Side-chain replacements in a nanobody against a STAS-like domain

The starting design is a nanobody (VHH) that sits with its CDR2 and CDR3 loops against helices and adjoining loops of a STAS-like domain-containing protein from Alphaproteobacteria. All structures and outcomes here are computed, and none has been measured.

Target: MDIPIGSAVSDTEINIARDFSRYPSGRVVLDGPNSGERFRDQFLIPALNSSERIVIVLDGVRGYPSSFTEEAFGGLVRAGFDKEDLLRRIRISFASEAYCGYKDDILDAIKQASPP

Starting design: QVQLVESGGGSVQAGGSLRLSCAASGSIGRLKRIGWFRQAPGKEREGVAALLVYLGITYYADSVKGRFTVSLDNAKNTVYLQMNSLKPEDTALYYCAAAARVTGRLFSESSYDYWGQGTQVTVSA

Backbone model:
Amino acid sequence: MDIPIGSAVSDTEINIARDFSRYPSGRVVLDGPNSGERFRDQFLIPALNSSERIVIVLDGVRGYPSSFTEEAFGGLVRAGFDKEDLLRRIRISFASEAYCGYKDDILDAIKQASPP
Amino acid sequence: QVQLVESGGGSVQAGGSLRLSCAASGSIGRLKRIGWFRQAPGKEREGVAALLVYLGITYYADSVKGRFTVSLDNAKNTVYLQMNSLKPEDTALYYCAAAARVTGRLFSESSYDYWGQGTQVTVSA
């Protein structure tokens, strides 16, 4: 398929458990292979730069450490993405209510990060 | 207004290395993304590398991944493209490009607002 996502009707979905890791952990790549830095650089930024909307599916992961969440999502603001654009373009999806707190953590990480 | 000036092009044998420079001047404080593009004769211009300025995050086209490296010298307002293990198919006019945003397709020309004049790289077998 050669249709650009930015011109197509579908969003990019990132299922963290399926596409990245069931055990996200650590802030930077020196902390390990499942770090927030790696998720930001290799998954979030490419998706944001190829689609208008991205959907982040939280189910299937046992938990999201705060350092992972802050670097992955707050780190987008530090990389130069606009907070209001991020909040509009990122949709957090989950079936289990156990993930509500993690959605809140993600949104707070974006809201509280300092722009560069 | 932003001006970009490339340099460092030249001729080299296959397997060799070259380092291109892109000196930026003018209203450069708002630049958030730098890209490197190339155009071989008779082909469309294609993106080969991109740099998000604030955190130094780099991306590469598959054809150059592992061989090319982008770096930034903030003190000199200069972006470098180190090209190693050069192949004849890397022969092209190489352009530096920049944008005041981090958004948009990393290797699409339409994602960049400012362009240099290009510097020629020729790789002989």

Numbering is sequential along each chain, without an antibody scheme. In CDR2, L52, I57 and Y59 cover target D41, I45 and P46, while Y54 and L55 meet target R78, A79, G80 and P116. In CDR3, V102 and T103 lean on target F81, and the backbones of V102 and R105 hydrogen-bond to target N49. Replacements always refer to the binder, and the starting design serves as the initial lead.

In trial 1, Y59→L in CDR2 with T103→V and R105→V in CDR3 is predicted to weaken binding greatly. The variant has no reliable placement, so its contacts are unknown. Leucine cannot make the tyrosine's hydrogen bond to the target D41 backbone, which may contribute.

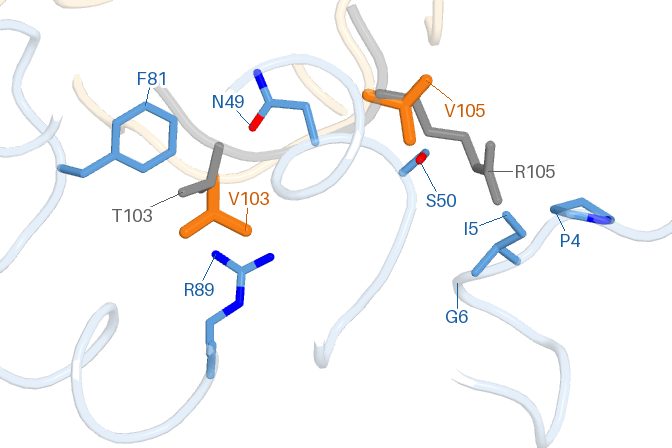
R105→V and T103→V overlaid on the earlier pose near target N49, S50 and F81, with old side chains gray, new ones orange and target residues blue. Only one of the repeated predictions is pictured each time, with dashes for its possible hydrogen bonds; a bond that most other predictions lack is treated as absent in the text.

Trial 2 pairs L55→S in CDR2 with G104→R in CDR3 and is predicted to be very harmful. The position of the binder becomes uncertain. Serine offers little to replace leucine's contact with target R78 and A79, and arginine adds bulk where glycine just grazes target N49.

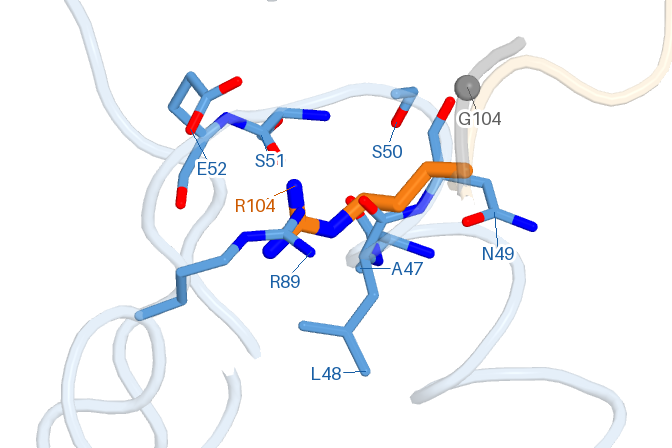
G104→R overlaid on the earlier pose near target L48, N49 and R89.

Trial 3 combines Y59→L, G104→Q and R105→Y, and binding is predicted to weaken sharply. No dependable pose emerges. The replacements disturb both the tyrosine's bond to target D41 and the CDR3 stretch beside target N49, and either could be responsible.

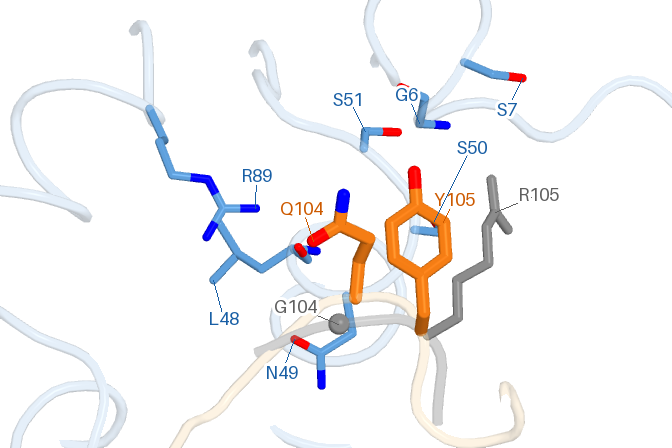
G104→Q and R105→Y overlaid on the earlier pose near target L48, N49 and S50.

In trial 4, K32→R in CDR1 and G104→N are predicted to do substantial harm. Both original residues only brush the target, at G80 and N49 respectively, and the variant cannot be placed with confidence. Since arginine keeps lysine's charge, losing glycine's flexibility is the likelier cause.

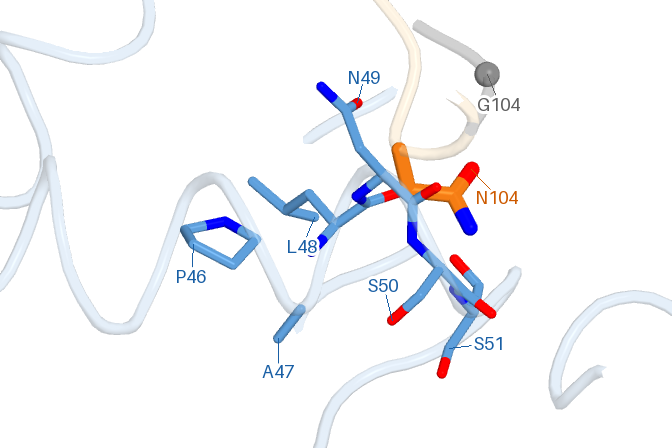
G104→N overlaid on the earlier pose near target L48, N49 and S50.

Trial 5, with I57→V in CDR2 and L106→P in CDR3, is predicted to weaken binding severely. The pose is again unresolved. Valine shortens the side chain resting on target D41, and proline may distort the loop near target N49.

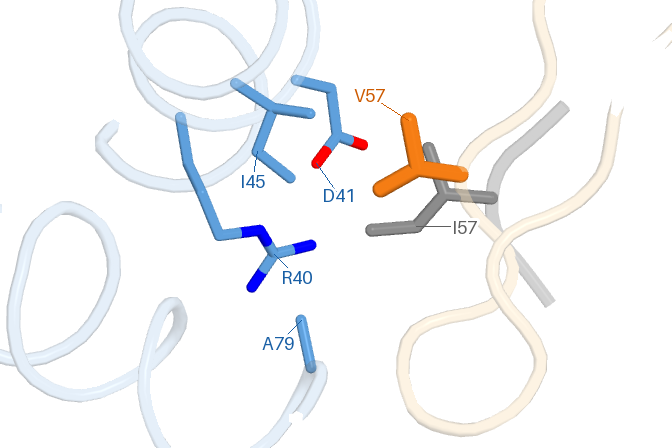
I57→V overlaid on the earlier pose near target R40, D41 and I45.

For trial 6, Y54→I, T103→Y and G104→D are predicted to be strongly harmful. No trustworthy arrangement replaces the contacts of Y54 with target A79, G80 and P116, or of T103 with target F81. Large, polar and charged side chains at binder position 104 have all accompanied losses, suggesting a need for glycine, though none is tested alone.

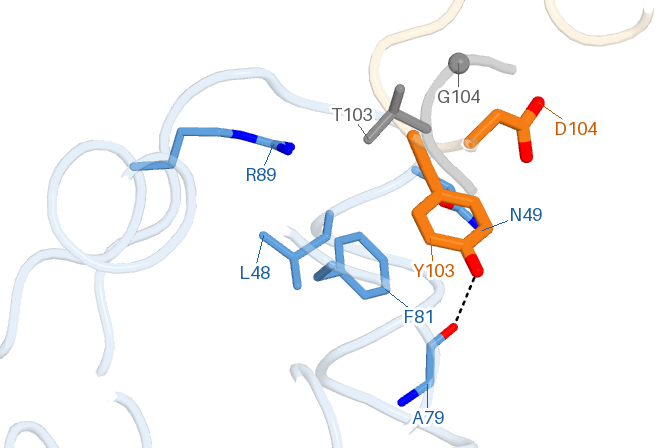
T103→Y and G104→D near target N49, F81 and R89.

Trial 7 brings together K32→R, Y54→V and L106→F, which are predicted to strengthen binding. Where leucine hardly reached target N49, phenylalanine lies against both I45 and N49. Valine keeps target P116 but gives up A79 and G80, and the light contact at position 32 moves from target G80 to P116. The broader nonpolar contact in CDR3 may explain the gain. This variant becomes the current lead.

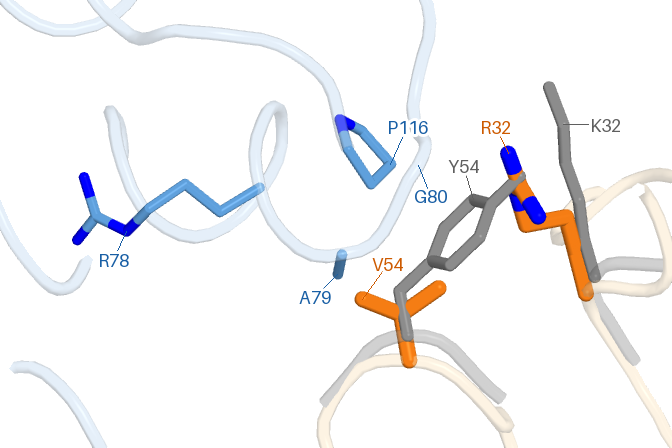
Y54→V and K32→R near target A79, G80 and P116.

In trial 8, Y59→G, V102→L and F106→I are predicted to weaken binding greatly. The binder adopts a different pose, and glycine retains none of the tyrosine's hold on target D41, I45 and P46. L102 keeps a backbone bond to target N49 but leaves G80 and F81 for I45. I106 loses target I45 and bonds to the N49 backbone. Losing anchors in both loops plausibly outweighs the new contacts.

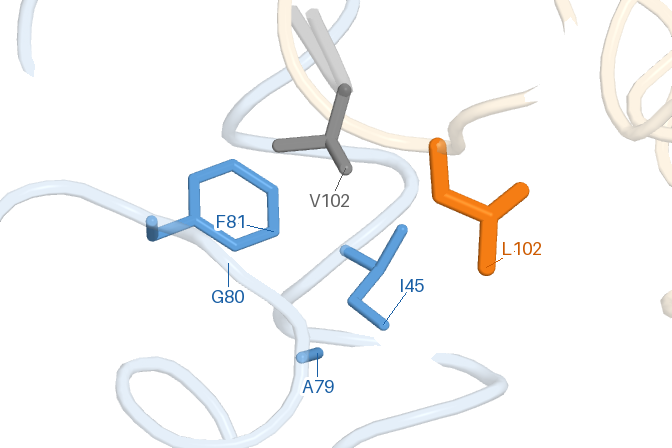
V102→L near target I45, G80 and F81.

Trial 9 introduces I57→H, V102→I and T103→R and is predicted to be helpful. The pose shifts. I102 still covers target G80 and F81, but its backbone now bonds to those of G80 and D82 instead of to N49. R103 moves from target F81 to D85, a suitable neighbor for a positive side chain, while H57 stays on target D41. Binder R32 settles against target G80 and P116, bonding to the latter's backbone. Binder L52 and Y59 loosen from target I45, and Y59 loses its bond to D41. The new CDR3 backbone pairing may more than compensate, and all three replacements enter the current lead.

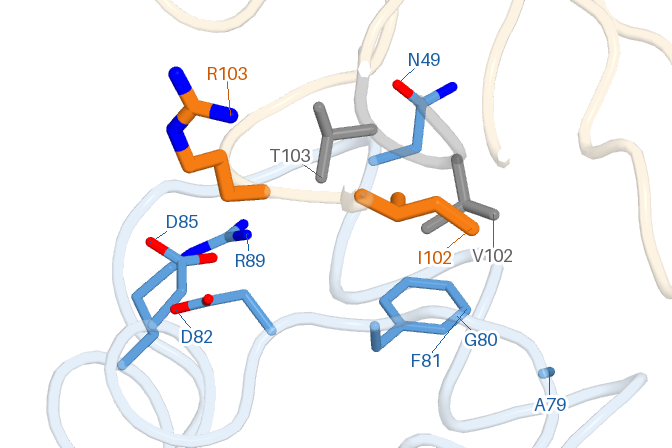
V102→I and T103→R near target G80, F81, D82 and D85.

With R32→F, L55→T and Y59→L, trial 10 is predicted to weaken binding. F32 keeps contact with target G80 and P116 but cannot form arginine's hydrogen bond. T55 only skims the target, where leucine rested on R40 and A79, and position 59 is marginal before and after. Binder H57 gains target I45 and a bond to D41, but V54 loses target P116 and F106 loses target I45 and F81. Thinner nonpolar contact is a plausible cause.

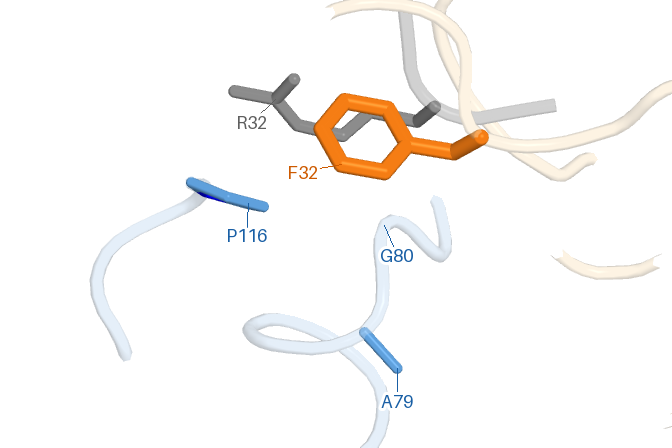
R32→F near target A79, G80 and P116.

In trial 11, the CDR2 pair L52→A and L55→I is predicted to be very harmful. Alanine falls short of target F81, and isoleucine keeps A79 but loses R40. Binder F106 also comes away from target I45 and F81, despite some new binder contact at N49. The leucines appear to supply reach that shorter or differently branched side chains lack.

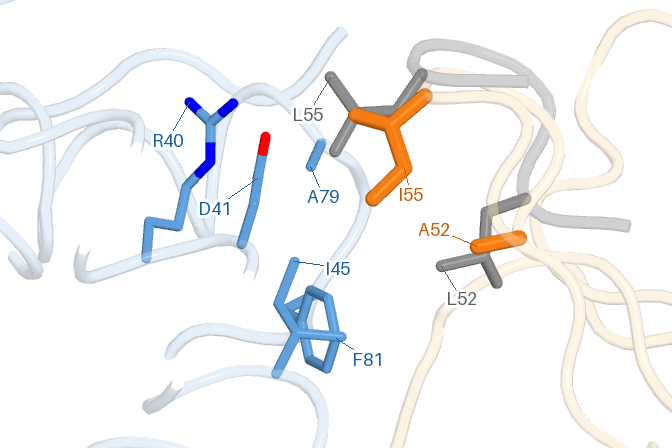
L55→I and L52→A near target R40, A79 and F81.

Trial 12 makes R32→G and F106→I, and binding is predicted to strengthen. Glycine gives up target G80 and P116. Isoleucine gives up target I45 and F81 but stays against N49, bonding backbone to backbone. These contacts do not readily explain the gain, although they suggest that F106→I alone did not cause the loss in trial 8. The pair is carried into the current lead.

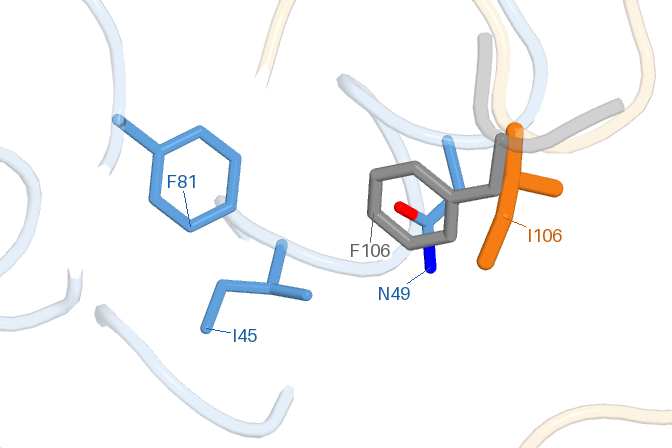
F106→I near target I45, N49 and F81.

In trial 13, L52→M, I102→V and R103→V are predicted to weaken binding considerably. Methionine loses leucine's firm contact with target I45 and F81. V102 bonds to target N49 instead of G80 and D82, and V103 leaves target D85 for G80 and F81. Binder L55 also loses target R40, and G104 loses its backbone bond to target R89. The CDR3 arrangement from trial 9 is largely undone, which probably contributes.

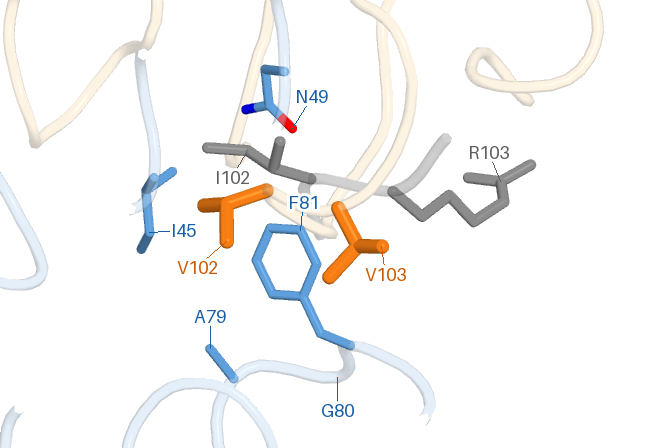
I102→V and R103→V near target N49, G80 and F81, with the old binder overlaid on the new pose.

Trial 14 changes CDR2 through L52→E, V54→I and H57→R and is predicted to be harmless, with no clear gain. The glutamate only grazes target I45 and F81, while isoleucine preserves contact with target A79 and P116. Arginine adds a salt bridge and a hydrogen bond to target D41, and binder R33 bonds to target N49. These polar gains may offset the lost leucine. The current lead is retained.

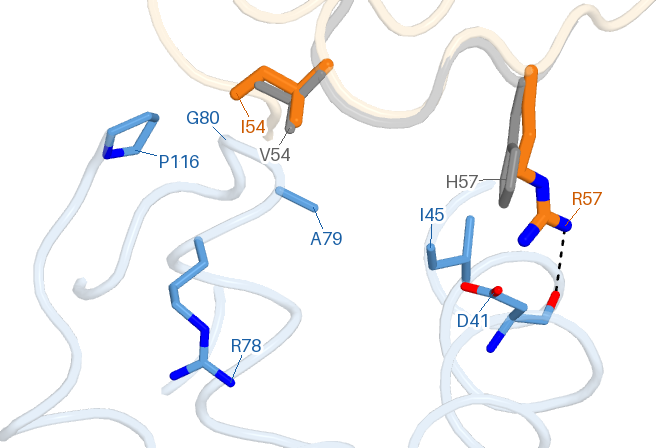
V54→I and H57→R near target D41, A79 and P116.

In trial 15, V54→E in CDR2 and R101→I in CDR3 are predicted to leave binding about the same. Glutamate keeps target A79 but loses P116, and isoleucine meets target D82 as arginine did. Neither the P116 contact nor the charge at binder position 101 seems essential. These replacements are not kept.

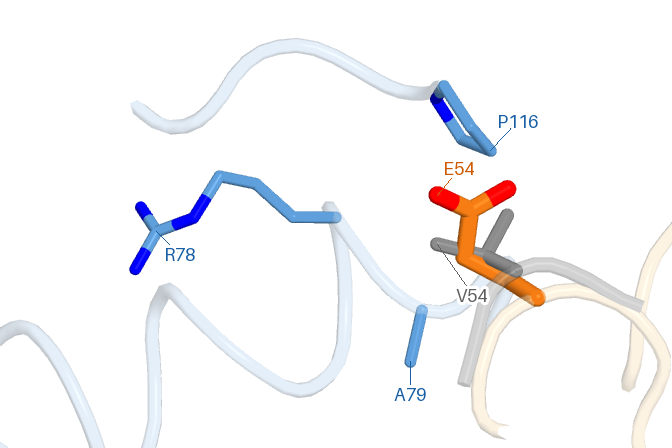
V54→E near target R78, A79 and P116.

The best design is that of trial 12, carrying K32→G, Y54→V, I57→H, V102→I, T103→R and L106→I relative to the start. It is predicted to bind far more strongly than the starting design, with a confidently modelled interface.

Final design: QVQLVESGGGSVQAGGSLRLSCAASGSIGRLGRIGWFRQAPGKEREGVAALLVVLGHTYYADSVKGRFTVSLDNAKNTVYLQMNSLKPEDTALYYCAAAARIRGRIFSESSYDYWGQGTQVTVSA

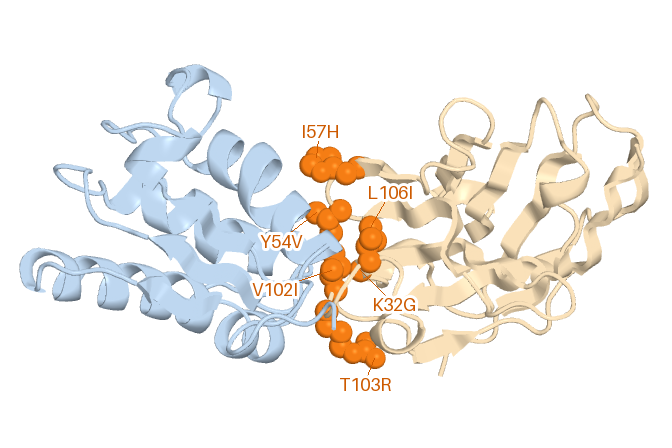
The whole final complex, with the target pale blue, the binder pale orange and side chains that differ from the start as orange spheres.

Because every trial combines replacements, individual preferences remain inferences. The predictions favor a CDR3 that hydrogen-bonds through its backbone: I102 to target G80 and D82, G104 to target D85 and R89, and I106 to target N49. Its preferred side chains are isoleucine at 102 over target F81, arginine at 103 beside target D85, isoleucine at 106, and the original R105, which forms a salt bridge with target E52. In CDR2 they favor leucine at 52 on target I45 and F81, leucine at 55 on target R40 and A79, and histidine or possibly arginine at 57 against target D41. Binder positions 54 and 101 appear tolerant, and 32 needs no side chain. The predictions argue against adding a side chain at 104, putting proline at 106, replacing L55 or Y59, and giving up L52 without a compensating contact.